Nanobody design against ribosomal RNA large subunit methyltransferase H

The target is ribosomal RNA large subunit methyltransferase H from Chrysiogenaceae, possibly a single domain of it.

Target sequence: MKYRLLSTGKIRNKHIQALVADYEGRIHRMVPFESVEIADEKIQSGRPVAAIQKAEGERLLKKIPADACTVVLDEKGKQLSSVELANWIQGMESRYREMIFCIGGALGHGEEVKARADCLLSLSAMTMTHTMARLFAVEQLYRAFAIQKGLPYHNE

The site combines a lysine-rich loop, a short strand and neighbouring helices. The binder is a 125-residue nanobody that reaches it through its three variable loops, CDR1, CDR2 and CDR3.

Starting binder: QVQLVESGGGSVQAGGSLRLSCAASGYTLSLKLLGWFRQAPGKEREGVAALKRSTGSTYYADSVKGRFTVSLDNAKNTVYLQMNSLKPEDTALYYCAAARMVIRLGTDPELYDYWGQGTQVTVSA

The two are predicted to dock like this:
């Protein structure tokens, strides 16, 4: 199975960017993996949140094949342990050729993106910036693959 | 919190039709797999139909294929089961079910997180 991470917006903090790139590199060495940045919308006074979310969502949805397993990060989504996430991903490998993880921009995902998802996944009950959520997401994704492969990264 | 409430059950003669409704409330965008189950008196609960929200793909038990149709109205957060050409064997308590995560498209009860209270369908000869 091929894996993709679609992230809306750029990481401006060079330290966070370096950490994200490191985890993405670790994932790429373990599985077929691609990370793609999607252009965000400008946040301007008087522009409705829903309009920004819709425009960003349309760009993201264009990159999602109809038959891909799609995981959308959402603070109100289902929370999983690291082992539960690893097992769920492994269980999907026999049913799909591609799995796509989606991270929204600063204002989060719109309804159309959430509706396309096969799972709304919450990484934490706490609120994060989208750049911190991206770092947390790649670390947790790497951890899930490390669990599957028996690597000594996840300690119980 | 998600709640599911079924309606539209009743009595009908064989060959007739009924449409069941399942109204979902709470954070309904999180619901990704939607299903219908039924249980006749003295029998085990069986799967009837399922719908995958993301693609609109459907699954039907062989006993109802071609007669029953599952559909979703996103604007109303309502799942429907259109039951045509009803038989006495279709007499059962019908349950709506939903899951926040799609493991697979199907009607195994372990795939589902939330359950309604059920609505009675009675088909007379």
């Amino acid at each position: 199975m091929k894996y993709r991470l679609l992230s809306t917006g750029k990481i401006r903090n060079k330290h966070i960017q370096a950490l994200v790139a490191d985890y993405e590199g670790r994932i790429h060495r373990m599985v077929p993996f691609e990370s793609v940045e999607i252009a965000d919308e400008k946040i301007q006074s008087g522009r409705p949140v829903a309009a920004i979310q819709k425009a960003e969502g349309e760009r993201l949805l264009k990159k999602i094949p109809a038959d891909a397993c799609t995981v959308v990060l959402d603070e109100k989504g289902k929370q999983l342990s690291s082992v539960e996430l690893a097992n769920w991903i492994q269980g999907m490998e026999s049913r799909y050729r591609e799995m796509i993880f989606c991270i929204g921009g600063a204002l989060g995902h719109g309804e159309e993106v959430k509706a396309r998802a096969d799972c709304l996944l919450s990484l934490s009950a706490m609120t994060m910036t989208h750049t911190m959520a991206r770092l947390f997401a790649v670390e947790q994704l790497y951890r899930a693959f490390a669990i599957q492969k028996g690597l000594p990264y996840h300690n119980e | 919190q998600v709640q599911l409430v079924e309606s539209g059950g009743g009595s009908v003669q064989a060959g007739g039709s009924l449409r069941l409704s399942c109204a979902a409330s709470g954070y309904t965008l999180s619901l990704k797999l939607l299903g219908w189950f039924r249980q006749a008196p003295g029998k085990e609960r069986e799967g009837v139909a399922a719908l995958k929200r993301s693609t609109g793909s459907t699954y039907y038990a062989d006993s109802v294929k071609g007669r029953f149709t599952v559909s979703l109205d996103n604007a109303k957060n309502t799942v429907y089961l259109q039951m045509n050409s009803l038989k006495p064997e279709d007499t059962a308590l019908y349950y709506c079910a939903a899951a926040r995560m799609v493991i697979r498209l199907g009607t195994d009860p372990e795939l589902y997180d939330y359950w309604g209270q059920g609505t009675q369908v009675t088909v007379s000869a």

Residues are numbered sequentially along each chain, not by an antibody scheme. All structures and outcomes here are computed predictions, untested by experiment. Each step edits the binder and is compared with the working design, the best so far.

1. Would Y27→P in CDR1, with R104→Y and D113→Y in CDR3, hurt the binder's grip? Yes, predicted binding is far weaker. Binder Y27 hydrogen-bonds to target D74 and K114 and lies against K76 and L120, while R104 rests on target R95 and D113 grazes target K78. Proline cannot replace tyrosine's hydroxyl, but the variant has no reliable placement, and no single edit can be blamed. All are dropped.

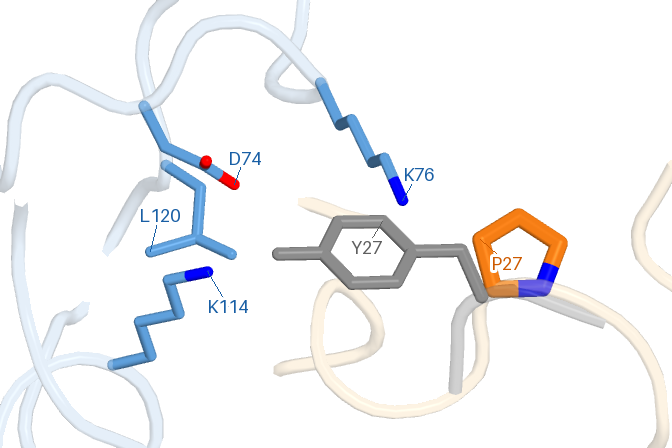
Y27→P, laid onto the earlier design's pose, near target D74, K76, K114 and L120, with the old side chain gray, the new one orange and target residues blue. The close-ups each come from a single predicted structure, whose polar contacts are dashed; the text goes by what most predictions agree on, which may be fewer bonds.

2. Compare the CDR2 variant S54→N with the working design: which binds more tightly? Neither; they are predicted to be about equivalent. Asparagine keeps serine's hydrogen bond to target D118 and adds bonds to the backbone of R116 and A117. Losses elsewhere, including binder K52's salt bridge with D118, may offset this. Serine stays.

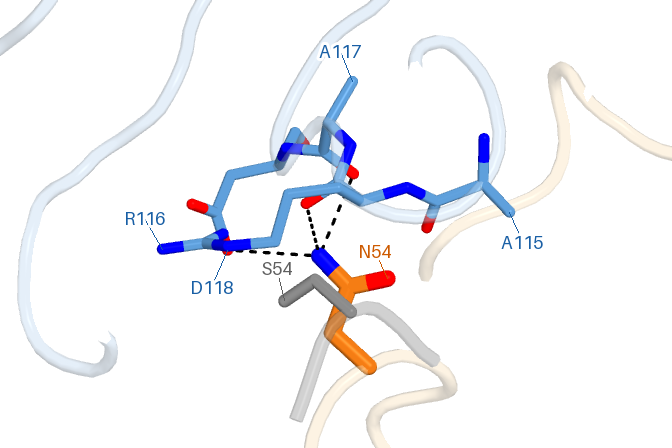
S54→N beside target A115, R116, A117 and D118.

3. Is S54→Y expected to increase affinity? Yes, an increase is expected. Tyrosine gives up the bond to target D118 but hydrogen-bonds to R116 and packs against it. Aromatic rings sit well against arginine, which may supply what asparagine could not. Binder D113 also gains a salt bridge with target K78, although that appeared in step 2 without benefit. Y54 joins the working design.

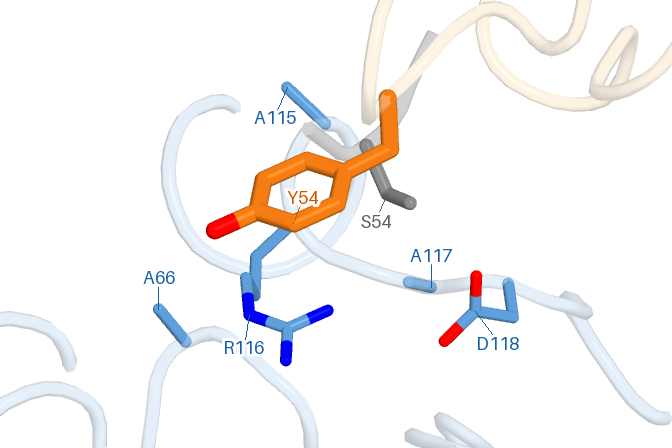
S54→Y beside target A66, A115, R116, A117 and D118.

4. Would you expect R104→P in CDR3 to loosen the binder's hold? No, the predicted hold tightens greatly. Arginine only brushes target R95, another positive residue. Proline nestles against G91 and M92 on the target helix, and its backbone accepts a hydrogen bond from R95. Closer fit, removal of a like charge and a stiffer loop probably outweigh the few contacts lost in CDR1. P104 is carried forward.

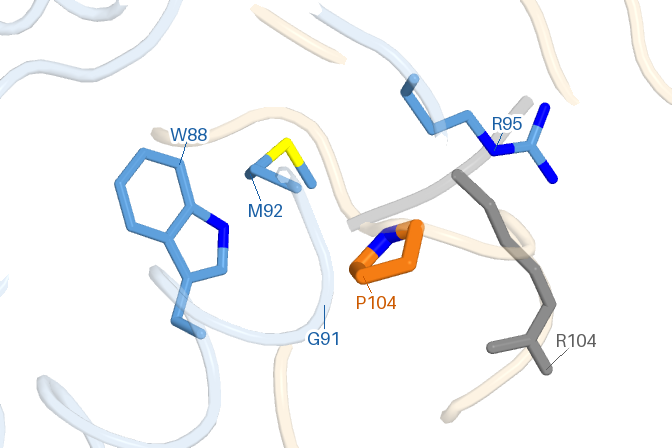
R104→P beside target W88, G91, M92 and R95.

5. Relative to the working design, is the CDR3 variant V102→A a tighter or a looser binder? Looser, by prediction. Valine packs against target M92 and D118, and its backbone hydrogen-bonds to W88 and D118. Alanine retains only the backbone bond to D118. Binder I103 picks up the W88 and M92 contacts, but apparently cannot make up for the missing bulk. Valine stays.

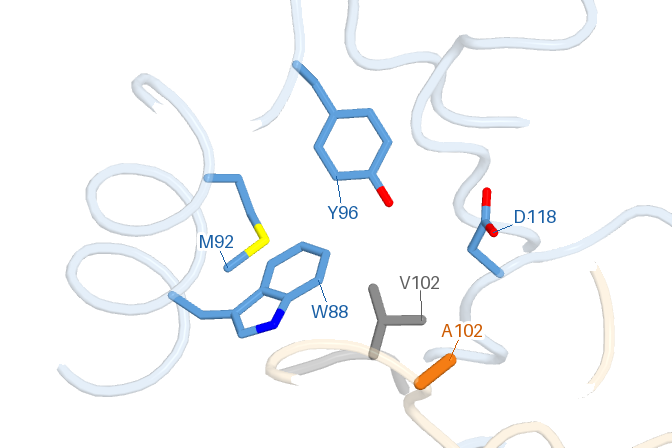
V102→A beside target W88, M92, Y96 and D118.

6. Does L29→D in CDR1, with M101→S and L105→Y in CDR3, undermine the working design? Yes, predicted binding falls sharply. Binder L29 lies against target E111, K114 and A115, M101 against K78, L80, W88 and C119, and L105 hardly reaches R95. Making two nonpolar contact residues polar is a plausible cause, but the edits are not separated and the variant's placement is too uncertain to confirm it. None is kept.

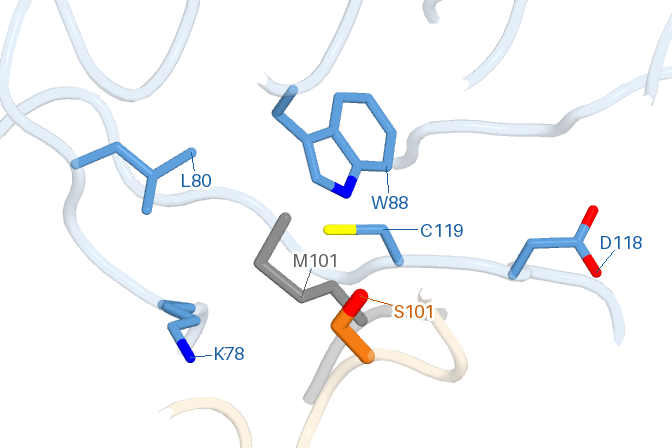
M101→S beside target K78, L80, W88, D118 and C119.

7. Would L34→M in CDR1 hurt the binder's grip? No, predicted binding holds about steady. Neither residue makes lasting contact with the target, so exchanging these similar nonpolar side chains probably leaves the interface alone. Leucine stays.

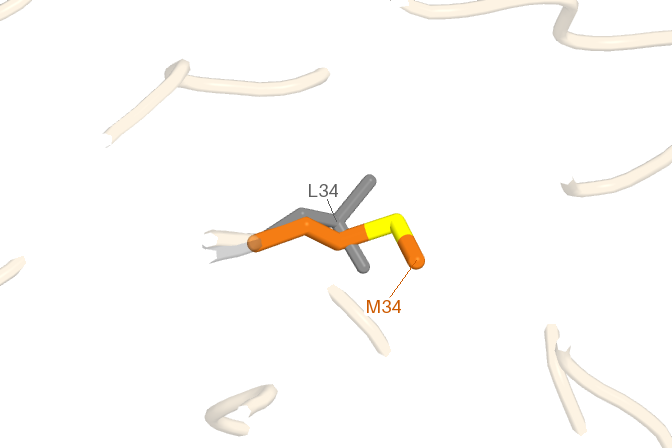
L34→M, with no target residue close enough to be drawn.

8. Compare the working design with a variant carrying R100→K, V102→I and L111→F, all in CDR3: which binds more tightly? The variant is predicted to. Lysine keeps arginine's hydrogen bond to the target K76 backbone and loses the one to G77, but eases the crowding of positive charge near K78. Isoleucine preserves valine's contacts and also reaches target Y96. Phenylalanine packs against target K78 and W88, where leucine only skimmed K78. The added nonpolar contact may help, though no edit can claim the gain alone. All three are carried forward.

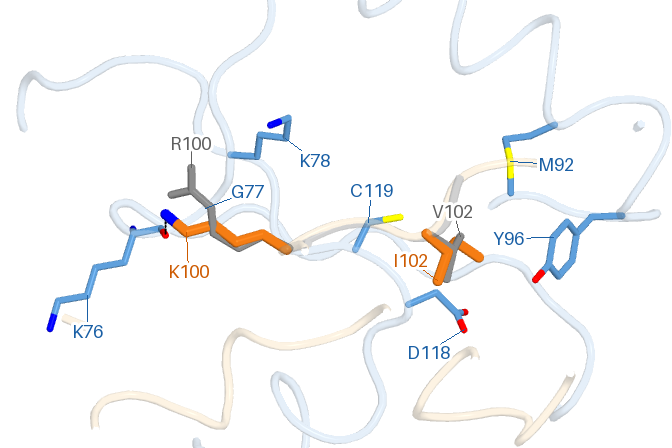
R100→K and V102→I beside target K76, G77, K78, M92, Y96, D118 and C119.

9. Is L34→M in CDR1, with K100→Q and I103→P in CDR3, expected to increase affinity? No, a decrease is expected. Binder position 34 remains out of contact. Glutamine keeps only the packing on target K78, losing lysine's hydrogen bonds to the K76 and L120 backbone. P103 trades faint contact with target W88 and M92 for a backbone bond to R95, while binder Y27 and Y54 lose their bonds to target K114 and R116. The loss may have several sources, and the set is dropped.

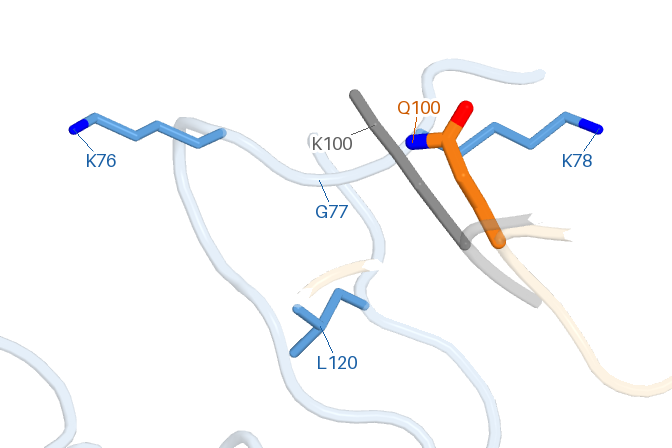
K100→Q beside target K76, G77, K78 and L120.

10. Would you expect K100→Q alone to loosen the hold? Yes, the predicted hold loosens. This time glutamine keeps the packing on target G77 and K78 and the backbone pairing with L120. Only the hydrogen bond to the K76 backbone disappears, suggesting that a longer, positively charged donor serves this loop better. Lysine stays.

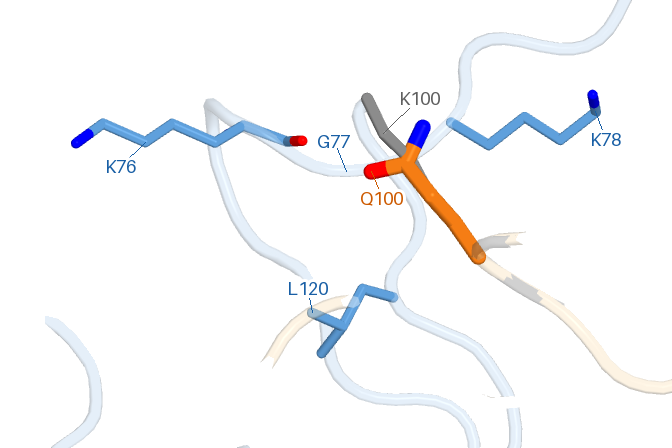
K100→Q alone, beside target K76, G77, K78 and L120.

11. Relative to the working design, is the CDR1 variant S30→I tighter or looser? Neither; predicted affinity roughly matches. Isoleucine packs against target L120, which serine scarcely reaches. The pairing is chemically suitable, but the contacts do not explain why it brings no gain. Serine stays.

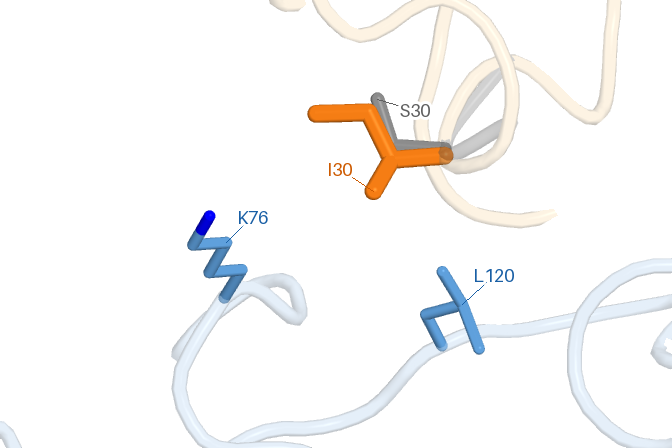
S30→I beside target K76 and L120.

12. Does I102→A in CDR3 undermine the working design? Yes, and the predicted loss is large. Alanine still touches target D118 and pairs with its backbone, but loses M92, Y96 and the bond to W88. Binder I103 again steps in, while P104 loses its contact with target G91 and its bond to R95. As in step 5, a bulky side chain seems necessary to seat this part of the loop. Isoleucine stays.

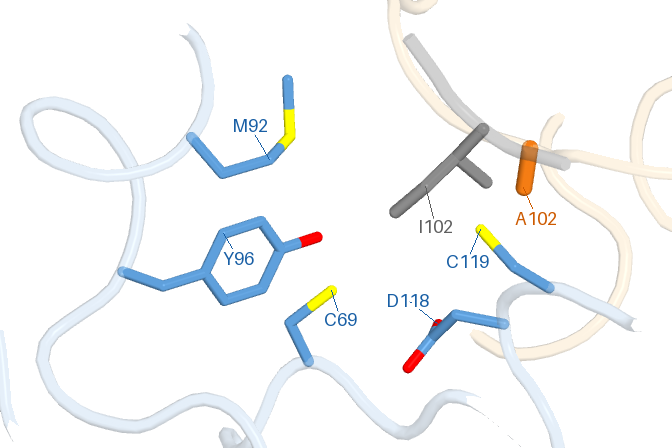
I102→A beside target C69, M92, Y96, D118 and C119.

13. Would K32→L in CDR1 hurt the binder's grip? Yes, predicted binding weakens greatly. Leucine keeps lysine's packing on target A117, D118 and L120 and adds C119, but cannot hydrogen-bond to the K114 backbone. Binder Y54 also loses its hold on target R116. Lysine's charged tip, near acidic D118, probably helps position both loops. Lysine stays.

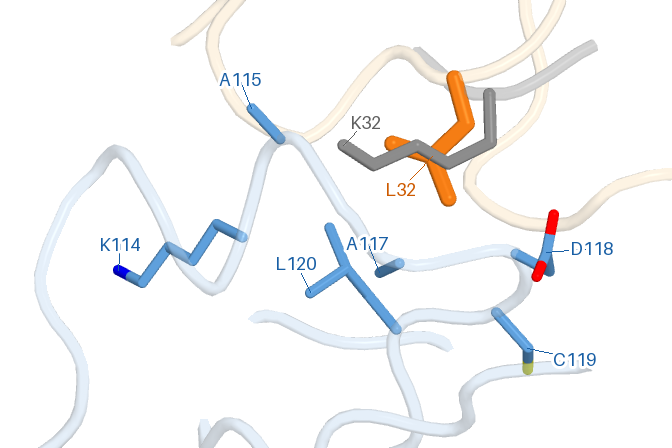
K32→L beside target K114, A115, A117, D118, C119 and L120.

14. Compare the CDR3 variant K100→R with the working design: which binds more tightly? Neither; they look equivalent in the prediction. Arginine bonds to the target backbone at G77 as well as K76, but brings its charge close to K78, and these effects may cancel. This suggests that the gain in step 8 came from I102, F111 or both. Lysine stays.

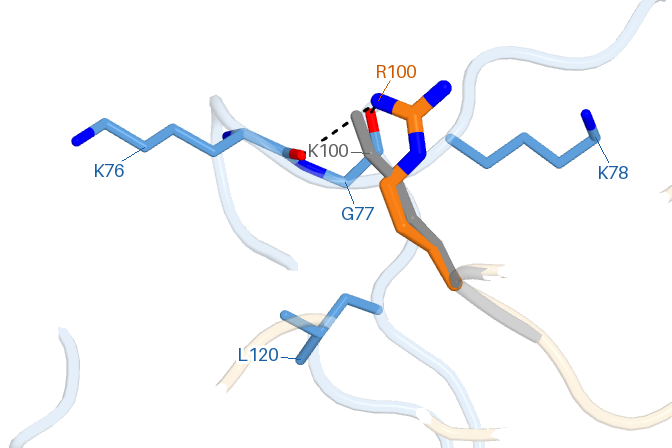
K100→R beside target K76, G77, K78 and L120.

15. Is L29→I in CDR1, with Y54→H in CDR2 and F111→D in CDR3, expected to increase affinity? No, a large decrease is expected. Isoleucine keeps target K114 and A115 but loses E111, and histidine preserves tyrosine's contacts with R116. Aspartate loses phenylalanine's packing on target K78 and W88 and forms no salt bridge in return. That is the likeliest cause, though it is not isolated. The set is dropped.

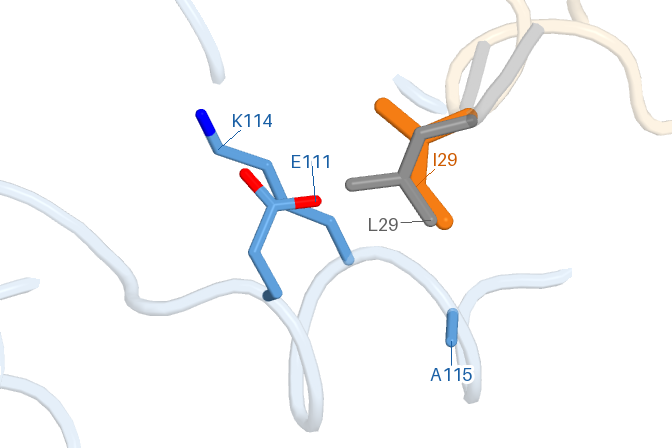
L29→I beside target E111, K114 and A115.

The best design overall comes from step 8 and carries S54→Y, R100→K, V102→I, R104→P and L111→F. It is predicted to bind far better than the start, with a confidently modelled interface.

Final binder: QVQLVESGGGSVQAGGSLRLSCAASGYTLSLKLLGWFRQAPGKEREGVAALKRYTGSTYYADSVKGRFTVSLDNAKNTVYLQMNSLKPEDTALYYCAAAKMIIPLGTDPEFYDYWGQGTQVTVSA

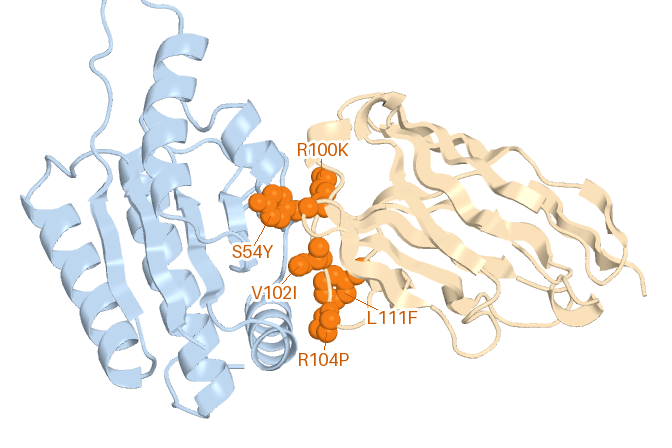
The final complex, with the target pale blue, the binder pale orange and the side chains that differ from the start as orange spheres.

The predictions favor a largely nonpolar CDR3 centre: a bulky branched residue at binder 102 against target M92 and Y96, and proline at 104 against G91, M92 and R95. Binder M101 and F111 cover target W88 and K78, while L29 rests on E111, K114 and A115, although none of these three was changed alone.

Around that centre, the predictions favor lysine at binder 32 and lysine or arginine at 100, long donors that reach the target backbone at K114 and K76. Tyrosine at 54 suits target R116, and Y27 and D113 add polar contacts with target K114 and K78. Binder positions 30 and 34 offer little with the residues tried. The predictions argue against alanine at 102, leucine at 32, glutamine at 100 and arginine at 104, and, less certainly, against small polar or acidic residues at 29, 101 and 111.